# A nanobody against a RelE/ParE family toxin

The starting design is a 126-residue nanobody (VHH) that sits across the helices and an exposed strand of its target, a RelE/ParE family toxin from a Bacteroidota type II toxin-antitoxin system. All structures and binding outcomes here are computed rather than measured.

Target sequence: MAYRLQFFDEVIVDIQEAKNWYKEQKDGLEIKFSLAVEIALERITKFPTAYSIRYKNIRLIYTKTFPYVIHYYVDELHQLVVITAIVHRKRHPDTARKRV

Starting design: EVQLLESGGGEVQPGGSLRLSCAASGFTFSSYAMSWYRQAPGKQREWVSTILSSGSTRYAESVKGRFTISRDNAKNTLYLQMSSLRAEDTAVYYCAAYNGRVIPSSDIARLLLGYWGQGTLVTVKP

Folding the sequences together gives this model.
Amino acid sequence: MAYRLQFFDEVIVDIQEAKNWYKEQKDGLEIKFSLAVEIALERITKFPTAYSIRYKNIRLIYTKTFPYVIHYYVDELHQLVVITAIVHRKRHPDTARKRV
Amino acid sequence: EVQLLESGGGEVQPGGSLRLSCAASGFTFSSYAMSWYRQAPGKQREWVSTILSSGSTRYAESVKGRFTISRDNAKNTLYLQMSSLRAEDTAVYYCAAYNGRVIPSSDIARLLLGYWGQGTLVTVKP
Repeated sequence: MAYRLQFFDEVIVDIQEAKNWYKEQKDGLEIKFSLAVEIALERITKFPTAYSIRYKNIRLIYTKTFPYVIHYYVDELHQLVVITAIVHRKRHPDTARKRV
Repeated sequence: EVQLLESGGGEVQPGGSLRLSCAASGFTFSSYAMSWYRQAPGKQREWVSTILSSGSTRYAESVKGRFTISRDNAKNTLYLQMSSLRAEDTAVYYCAAYNGRVIPSSDIARLLLGYWGQGTLVTVKP
């Protein structure tokens, strides 16, 4: 069965800031961004360990079409995928790394 | 049952100030991220500001330096202090609540939508 999700509070704002930026570029683009995030999240709940660990216990998945990276770790004991950051791939790496 | 009730809207002159409130019930308020959104006539709803459960705050660029979001966890109330108001700030202002707690993957869309109040109208006179 698919793992459940938990989000760091900062991720709520990560998503809101990205959606606001894409909406300012073109109405409707924020909806497509949200869909890309949802698809990536669904994939890692079904295949939580498909991607290798990149730092500490954090794994990365990239959204399609949009240049965003989802940072997460897997809590196998509780069958959780914990999302720690959703940030633009050009963002300084410390933005996400400092949260863990 | 989650309930969010905005108040404090009204008419104001340019350069004026208003304080919006959002009374919350039906959830553990202190554990939720809380946001303000607004929708001007003929426009889509836009994000204004978010305050995290930690107290950390974020703002849309259009309101930075003019608006201050805050929360009182003892009163289950979210606030938006608006100052230096402009005609373009005229909108219905909505309170929203977000919970990043454990969810099944089937609930991802609902999480990203959040819970919403009915809105309160702010009119900045031309």

Residues are numbered sequentially along each chain, not by an antibody scheme. The binder's third complementarity-determining loop, CDR3, makes backbone hydrogen bonds to the target strand at Leu5 and Phe7 and lays hydrophobic side chains against the neighbouring helices. CDR2 meets target Asp9 and Val13, while residues from CDR1, CDR2 and the framework gather around target Gln16.

Each mutant is made from, and compared with, the best design so far, called the working design.

## CDR3 along the strand and CDR1 at the helix

With proline 104 to serine in CDR3, the binder's predicted affinity stays about where it was. Proline only grazes target Arg4, and serine makes no lasting contact, so there seems to be little at stake. Pro104 stays.

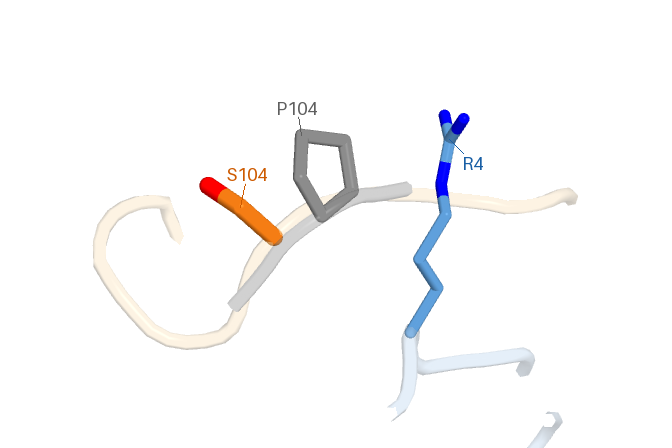
Proline 104 to serine beside target Arg4, with the old side chain in gray, the new one in orange and the target in blue. Here and below, any dashes link polar atoms that lie close in one sampled model; a bond that most other predictions lack is treated as absent in the text.

Under glycine 100 to valine, also in CDR3, predicted binding is better. Glycine makes a backbone hydrogen bond to target Phe7, whereas valine in this model rests against target Ile12. Binder Ser54 also gains hydrogen bonds to target Asp9. The benefit plausibly comes from covering a hydrophobic surface that glycine cannot reach. Val100 joins the working design.

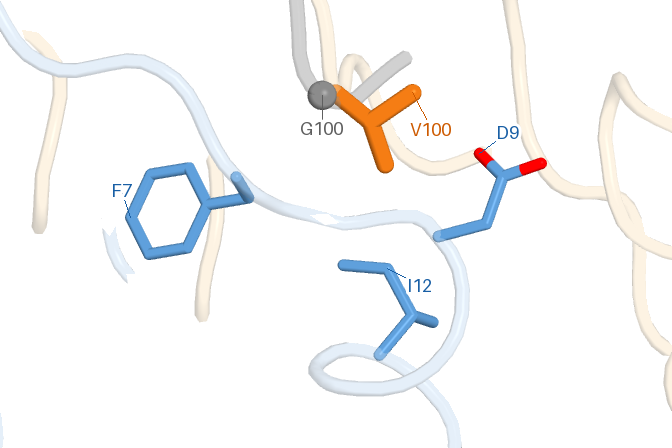
Glycine 100 to valine, with target Phe7, Asp9 and Ile12.

In brief, the prediction for serine 35 to aspartate in CDR1 is far worse. Serine hydrogen-bonds to target Gln16, but aspartate hardly touches it, and the bond from binder Thr50 to Gln16 disappears too. A carboxylate cannot donate a hydrogen bond and is costly to remove from water, which may make it a poor fit for this neutral polar cluster. Ser35 stays.

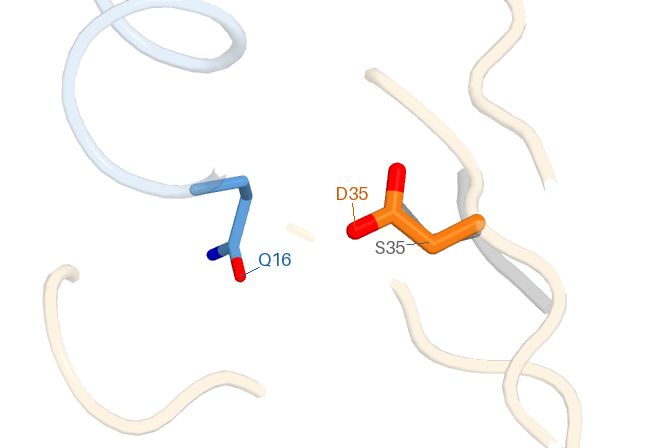
Serine 35 to aspartate, with target Gln16.

The CDR3 mutant isoleucine 103 to asparagine is predicted to underperform the working design. Isoleucine pairs its backbone with target Leu5 and lies against target Phe7. Asparagine does neither, and only brushes target Arg4. The strand pairing probably depends on a side chain that fits the hydrophobic surface beside it, so Ile103 is kept.

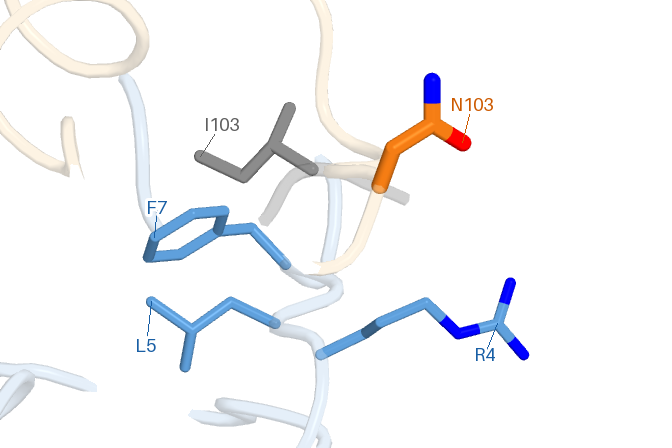
Isoleucine 103 to asparagine, with target Arg4, Leu5 and Phe7.

## The edge of CDR2 and the later part of CDR3

With serine 54 to isoleucine in CDR2, computed affinity is essentially unchanged. Removing the hydroxyl removes a hydrogen bond to target Asp9, but the backbone bond to that residue survives, and binder Val100 gains contact with target Phe7. This hydroxyl appears dispensable. The working design keeps Ser54.

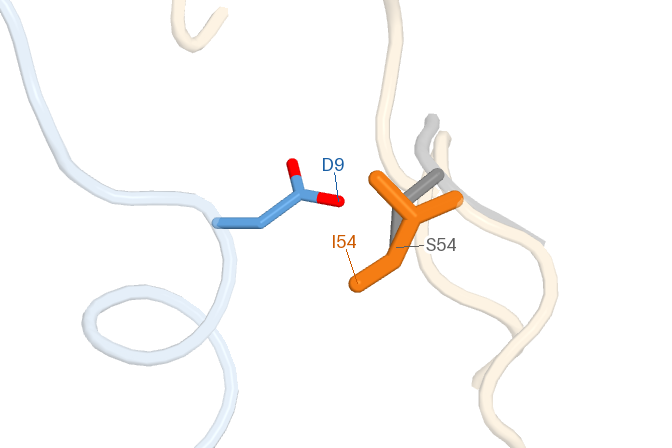
Serine 54 to isoleucine, with target Asp9.

Under serine 105 to proline in CDR3, modelled binding is far better. Both residues sit against target Thr45, and nothing changes elsewhere, so the contacts do not explain the gain. One possibility is that this spot prefers a nonpolar side chain to a hydroxyl. Pro105 is carried forward alongside Val100.

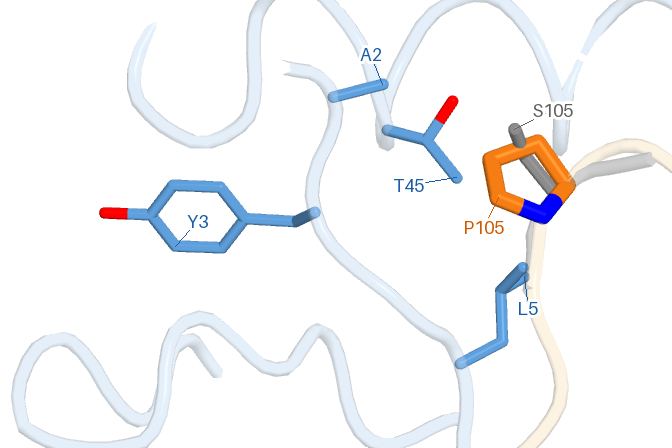
Serine 105 to proline, with target Ala2, Tyr3, Leu5 and Thr45.

The computed verdict on leucine 112 to tyrosine, late in CDR3, is far worse. Leucine nestles against target Ile15, Val37 and Glu38, and its backbone hydrogen-bonds to target Lys19. Tyrosine retains only the Ile15 contact, and framework contacts rearrange around target Gln16 and Lys23. The long, flat ring probably cannot fit between the helices as leucine does. Leu112 stays.

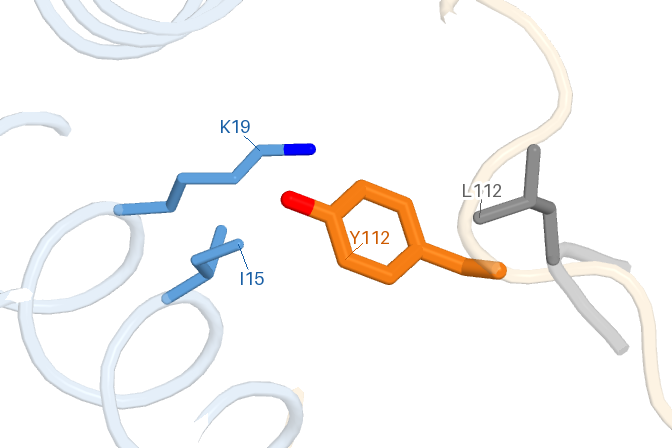
Leucine 112 to tyrosine, with target Ile15 and Lys19 and the old binder overlaid on the new pose.

Carrying aspartate 107 to glutamate in CDR3, the binder is predicted to perform like the working design. Neither residue holds a contact with the target, and the charge is the same, which presumably leaves the interface undisturbed. The mutation is not adopted.

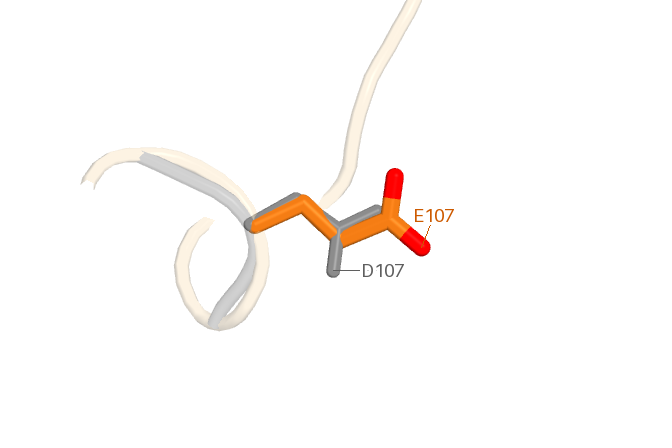
Aspartate 107 to glutamate, with no target residue near enough to be drawn.

## CDR1 and CDR2 around target Asp9

With alanine 33 to valine in CDR1, predicted affinity rises. Alanine touches target Ile12, and valine keeps that contact while also reaching target Asp9. Elsewhere, binder Tyr37 gains a hydrogen bond to target Gln16, although some contacts lapse, including that of binder Leu52 with target Val13. The added methyl groups likely fill spare room at the start of the helix. Val33 enters the working design.

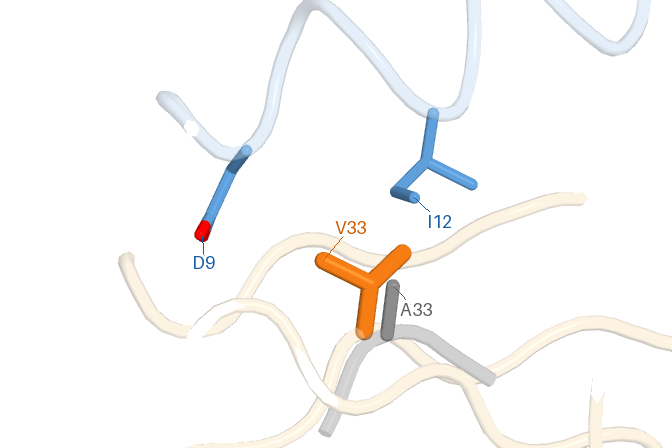
Alanine 33 to valine, with target Asp9 and Ile12.

Under serine 53 to tyrosine in CDR2, binding is expected to be far worse. Serine hydrogen-bonds to target Asp9 through both backbone and side chain. Tyrosine keeps the backbone bond but otherwise just leans on the aspartate. Its hydroxyl lies much farther out, so the ring may shield the charge from water without giving it a partner. Ser53 stays, and its hydroxyl seems to matter more than that of its neighbour Ser54.

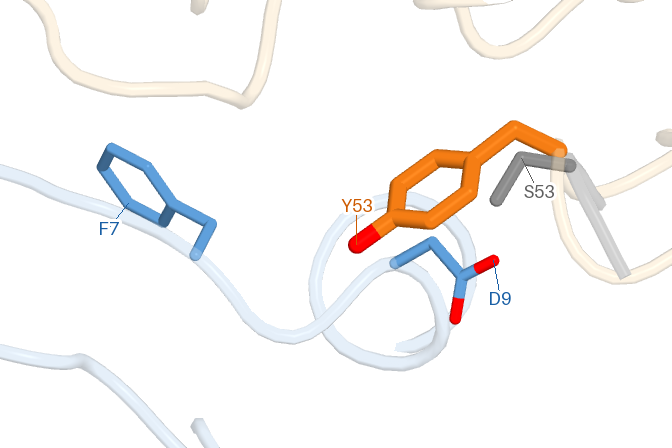
Serine 53 to tyrosine, with target Phe7 and Asp9.

## CDR3 against the target helices

In a word, the prediction for leucine 112 to phenylalanine is worse. In the current working design, leucine contacts target Glu38 and makes its backbone bond to target Lys19. Phenylalanine gives these up for target Phe7, Ile12 and Ile15. The backbone bond between binder Val100 and target Phe7, present in the working design, is also lost. New hydrophobic contacts apparently do not repay the disturbance caused by a ring, and Leu112 is retained.

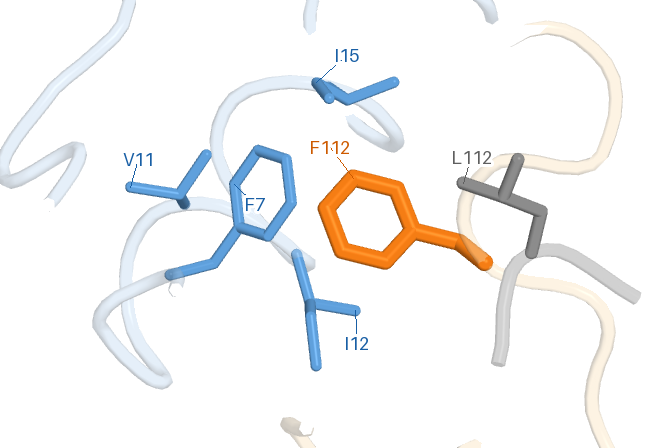
Leucine 112 to phenylalanine, with target Phe7, Val11, Ile12 and Ile15 and the old binder overlaid on the new pose.

The mutant proline 105 to phenylalanine roughly matches the working design in computed binding. The ring trades proline's contact with target Thr45 for a wider patch on target Leu5, Glu38, Leu41 and Glu42. Meanwhile, binder Ser53 and Val100 lose their backbone bonds to the target, so gains and losses may cancel. That two such different shapes fare alike suggests nonpolar character matters here, beyond any stiffening by proline. Pro105 stays.

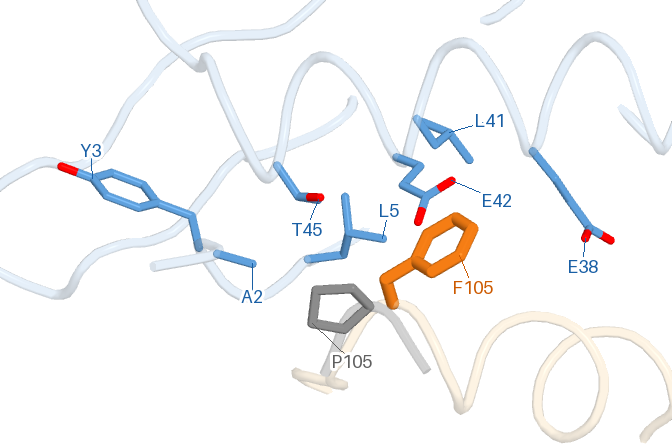
Proline 105 to phenylalanine, with target residues including Leu5, Glu38, Leu41, Glu42 and Thr45.

With alanine 109 to proline in CDR3, modelled affinity holds about level. Alanine only skims target Glu38, while proline settles against it, and binder Thr50 loses contact with target Val13. Extra nonpolar contact with a charged side chain may simply be worth little. Ala109 remains.

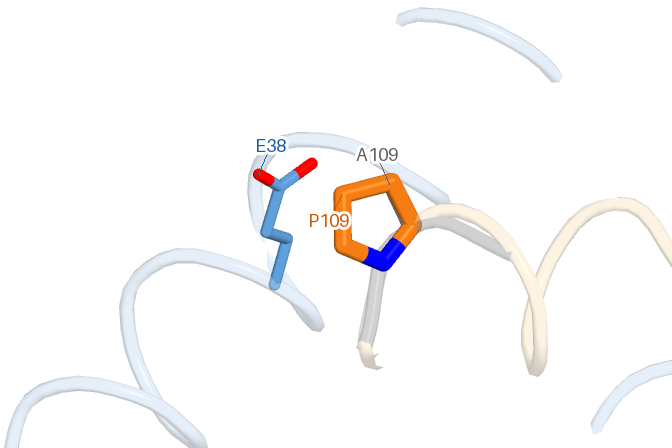
Alanine 109 to proline, with target Glu38.

Under tyrosine 98 to asparagine, near the start of CDR3, predicted binding is far worse. Both residues touch target Ile12, so that contact alone does not explain the drop. However, binder Leu111 loses its hold on target Ile12, and binder Leu112 loses its backbone bond to target Lys19. The aromatic ring may support the far end of the loop in a way that a small amide cannot. Tyr98 is kept.

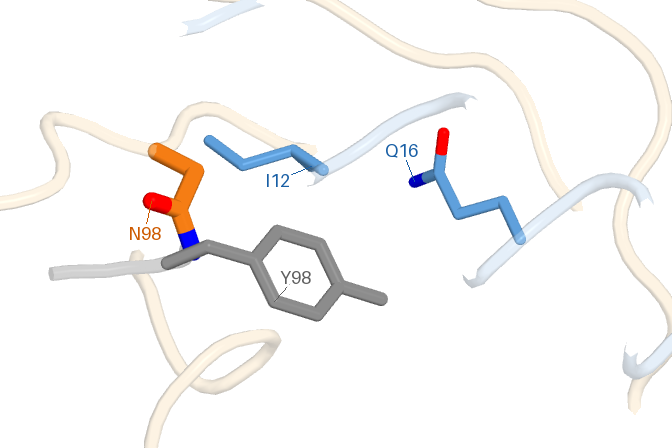
Tyrosine 98 to asparagine, with target Ile12 and Gln16.

Put briefly, leucine 112 to glutamine is computed to be far worse. Leucine's contacts with target Lys19 and Glu38 vanish, and glutamine finds no stable replacement. A polar amide is probably a poor match for the partly hydrophobic surface between the helices. Together with the aromatic mutants, this suggests that both the shape and the hydrophobicity of leucine count. Leu112 stays.

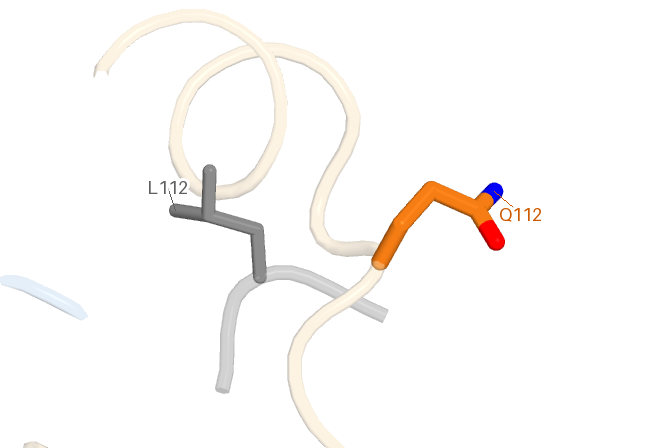
Leucine 112 to glutamine, with the old binder overlaid on the new pose and no target residue near enough to be drawn.

## Target Gln16 and the strand edge

Bearing serine 35 to glutamate in CDR1, the binder is predicted to fall short of the working design. Glutamate makes only glancing contact with target Ile12 and Gln16, and the hydrogen bonds from binder positions 35 and 50 to Gln16 are lost. Aspartate breaks the same bonds, which suggests that an acid of either length disrupts this cluster. Ser35 is retained.

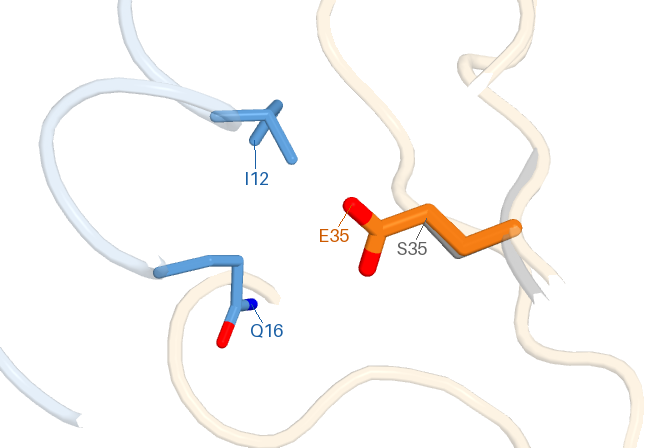
Serine 35 to glutamate, with target Ile12 and Gln16.

With isoleucine 103 to tyrosine in CDR3, predicted affinity falls. Tyrosine preserves the backbone bond to target Leu5 and the contact with target Phe7, but its side chain no longer packs against Leu5. Nearby, binder Val100 loses its backbone bond to target Phe7, and binder Pro105 leaves target Thr45. As with asparagine, the likely problem is a poorer fit along the strand than compact, nonpolar isoleucine provides. Ile103 stays.

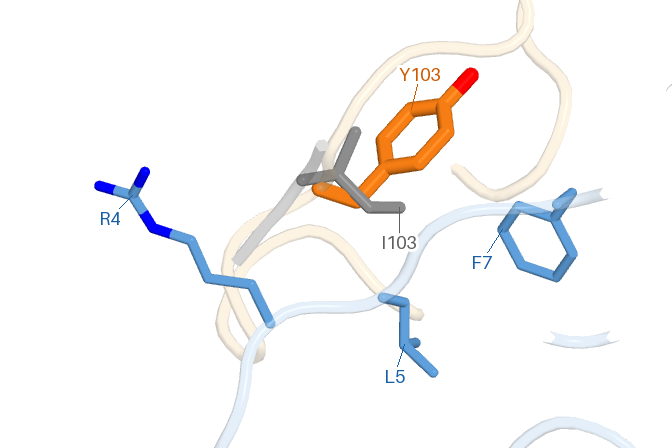
Isoleucine 103 to tyrosine, with target Arg4, Leu5 and Phe7.

## The whole interface

The best design in the series combines alanine 33 to valine, glycine 100 to valine and serine 105 to proline. Its predicted binding is far better than that of the starting design, and its interface is modelled with confidence.

Final design: EVQLLESGGGEVQPGGSLRLSCAASGFTFSSYVMSWYRQAPGKQREWVSTILSSGSTRYAESVKGRFTISRDNAKNTLYLQMSSLRAEDTAVYYCAAYNVRVIPPSDIARLLLGYWGQGTLVTVKP

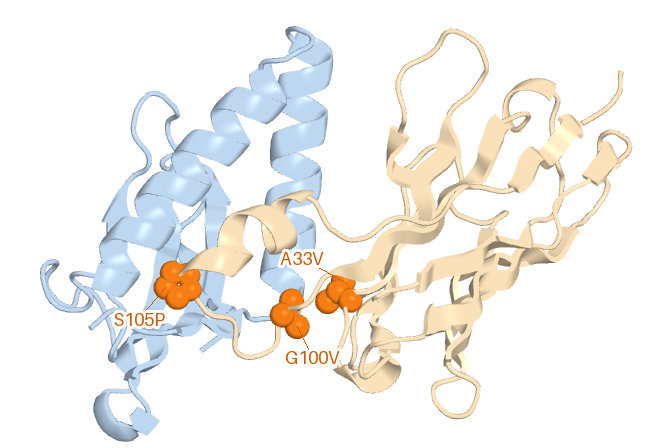
The final complex, with the target in pale blue, the binder in pale orange and the side chains that differ from the start as orange spheres.

The predictions favor a binder whose CDR3 pairs with the target strand at Leu5 and Phe7 and covers the adjacent surface with well-fitting hydrophobic side chains. On the binder, that means isoleucine at 103, leucine at 112, and a nonpolar residue such as proline or phenylalanine at 105. Around target Ile12, they favor valine at binder positions 33 and 100 over the smaller starting residues, with tyrosine at 98.

At the polar sites, the predictions favor small hydroxyl side chains: binder Ser53 for target Asp9, and binder Ser35, alongside Thr50, for target Gln16. Binder positions 54, 104, 107 and 109 each tolerate the one substitution tried, without clear benefit.

The changes predicted to weaken binding, and so to be avoided, are an acid at binder position 35, tyrosine at 53, asparagine at 98, and either an aromatic ring or a polar amide at 103 or 112.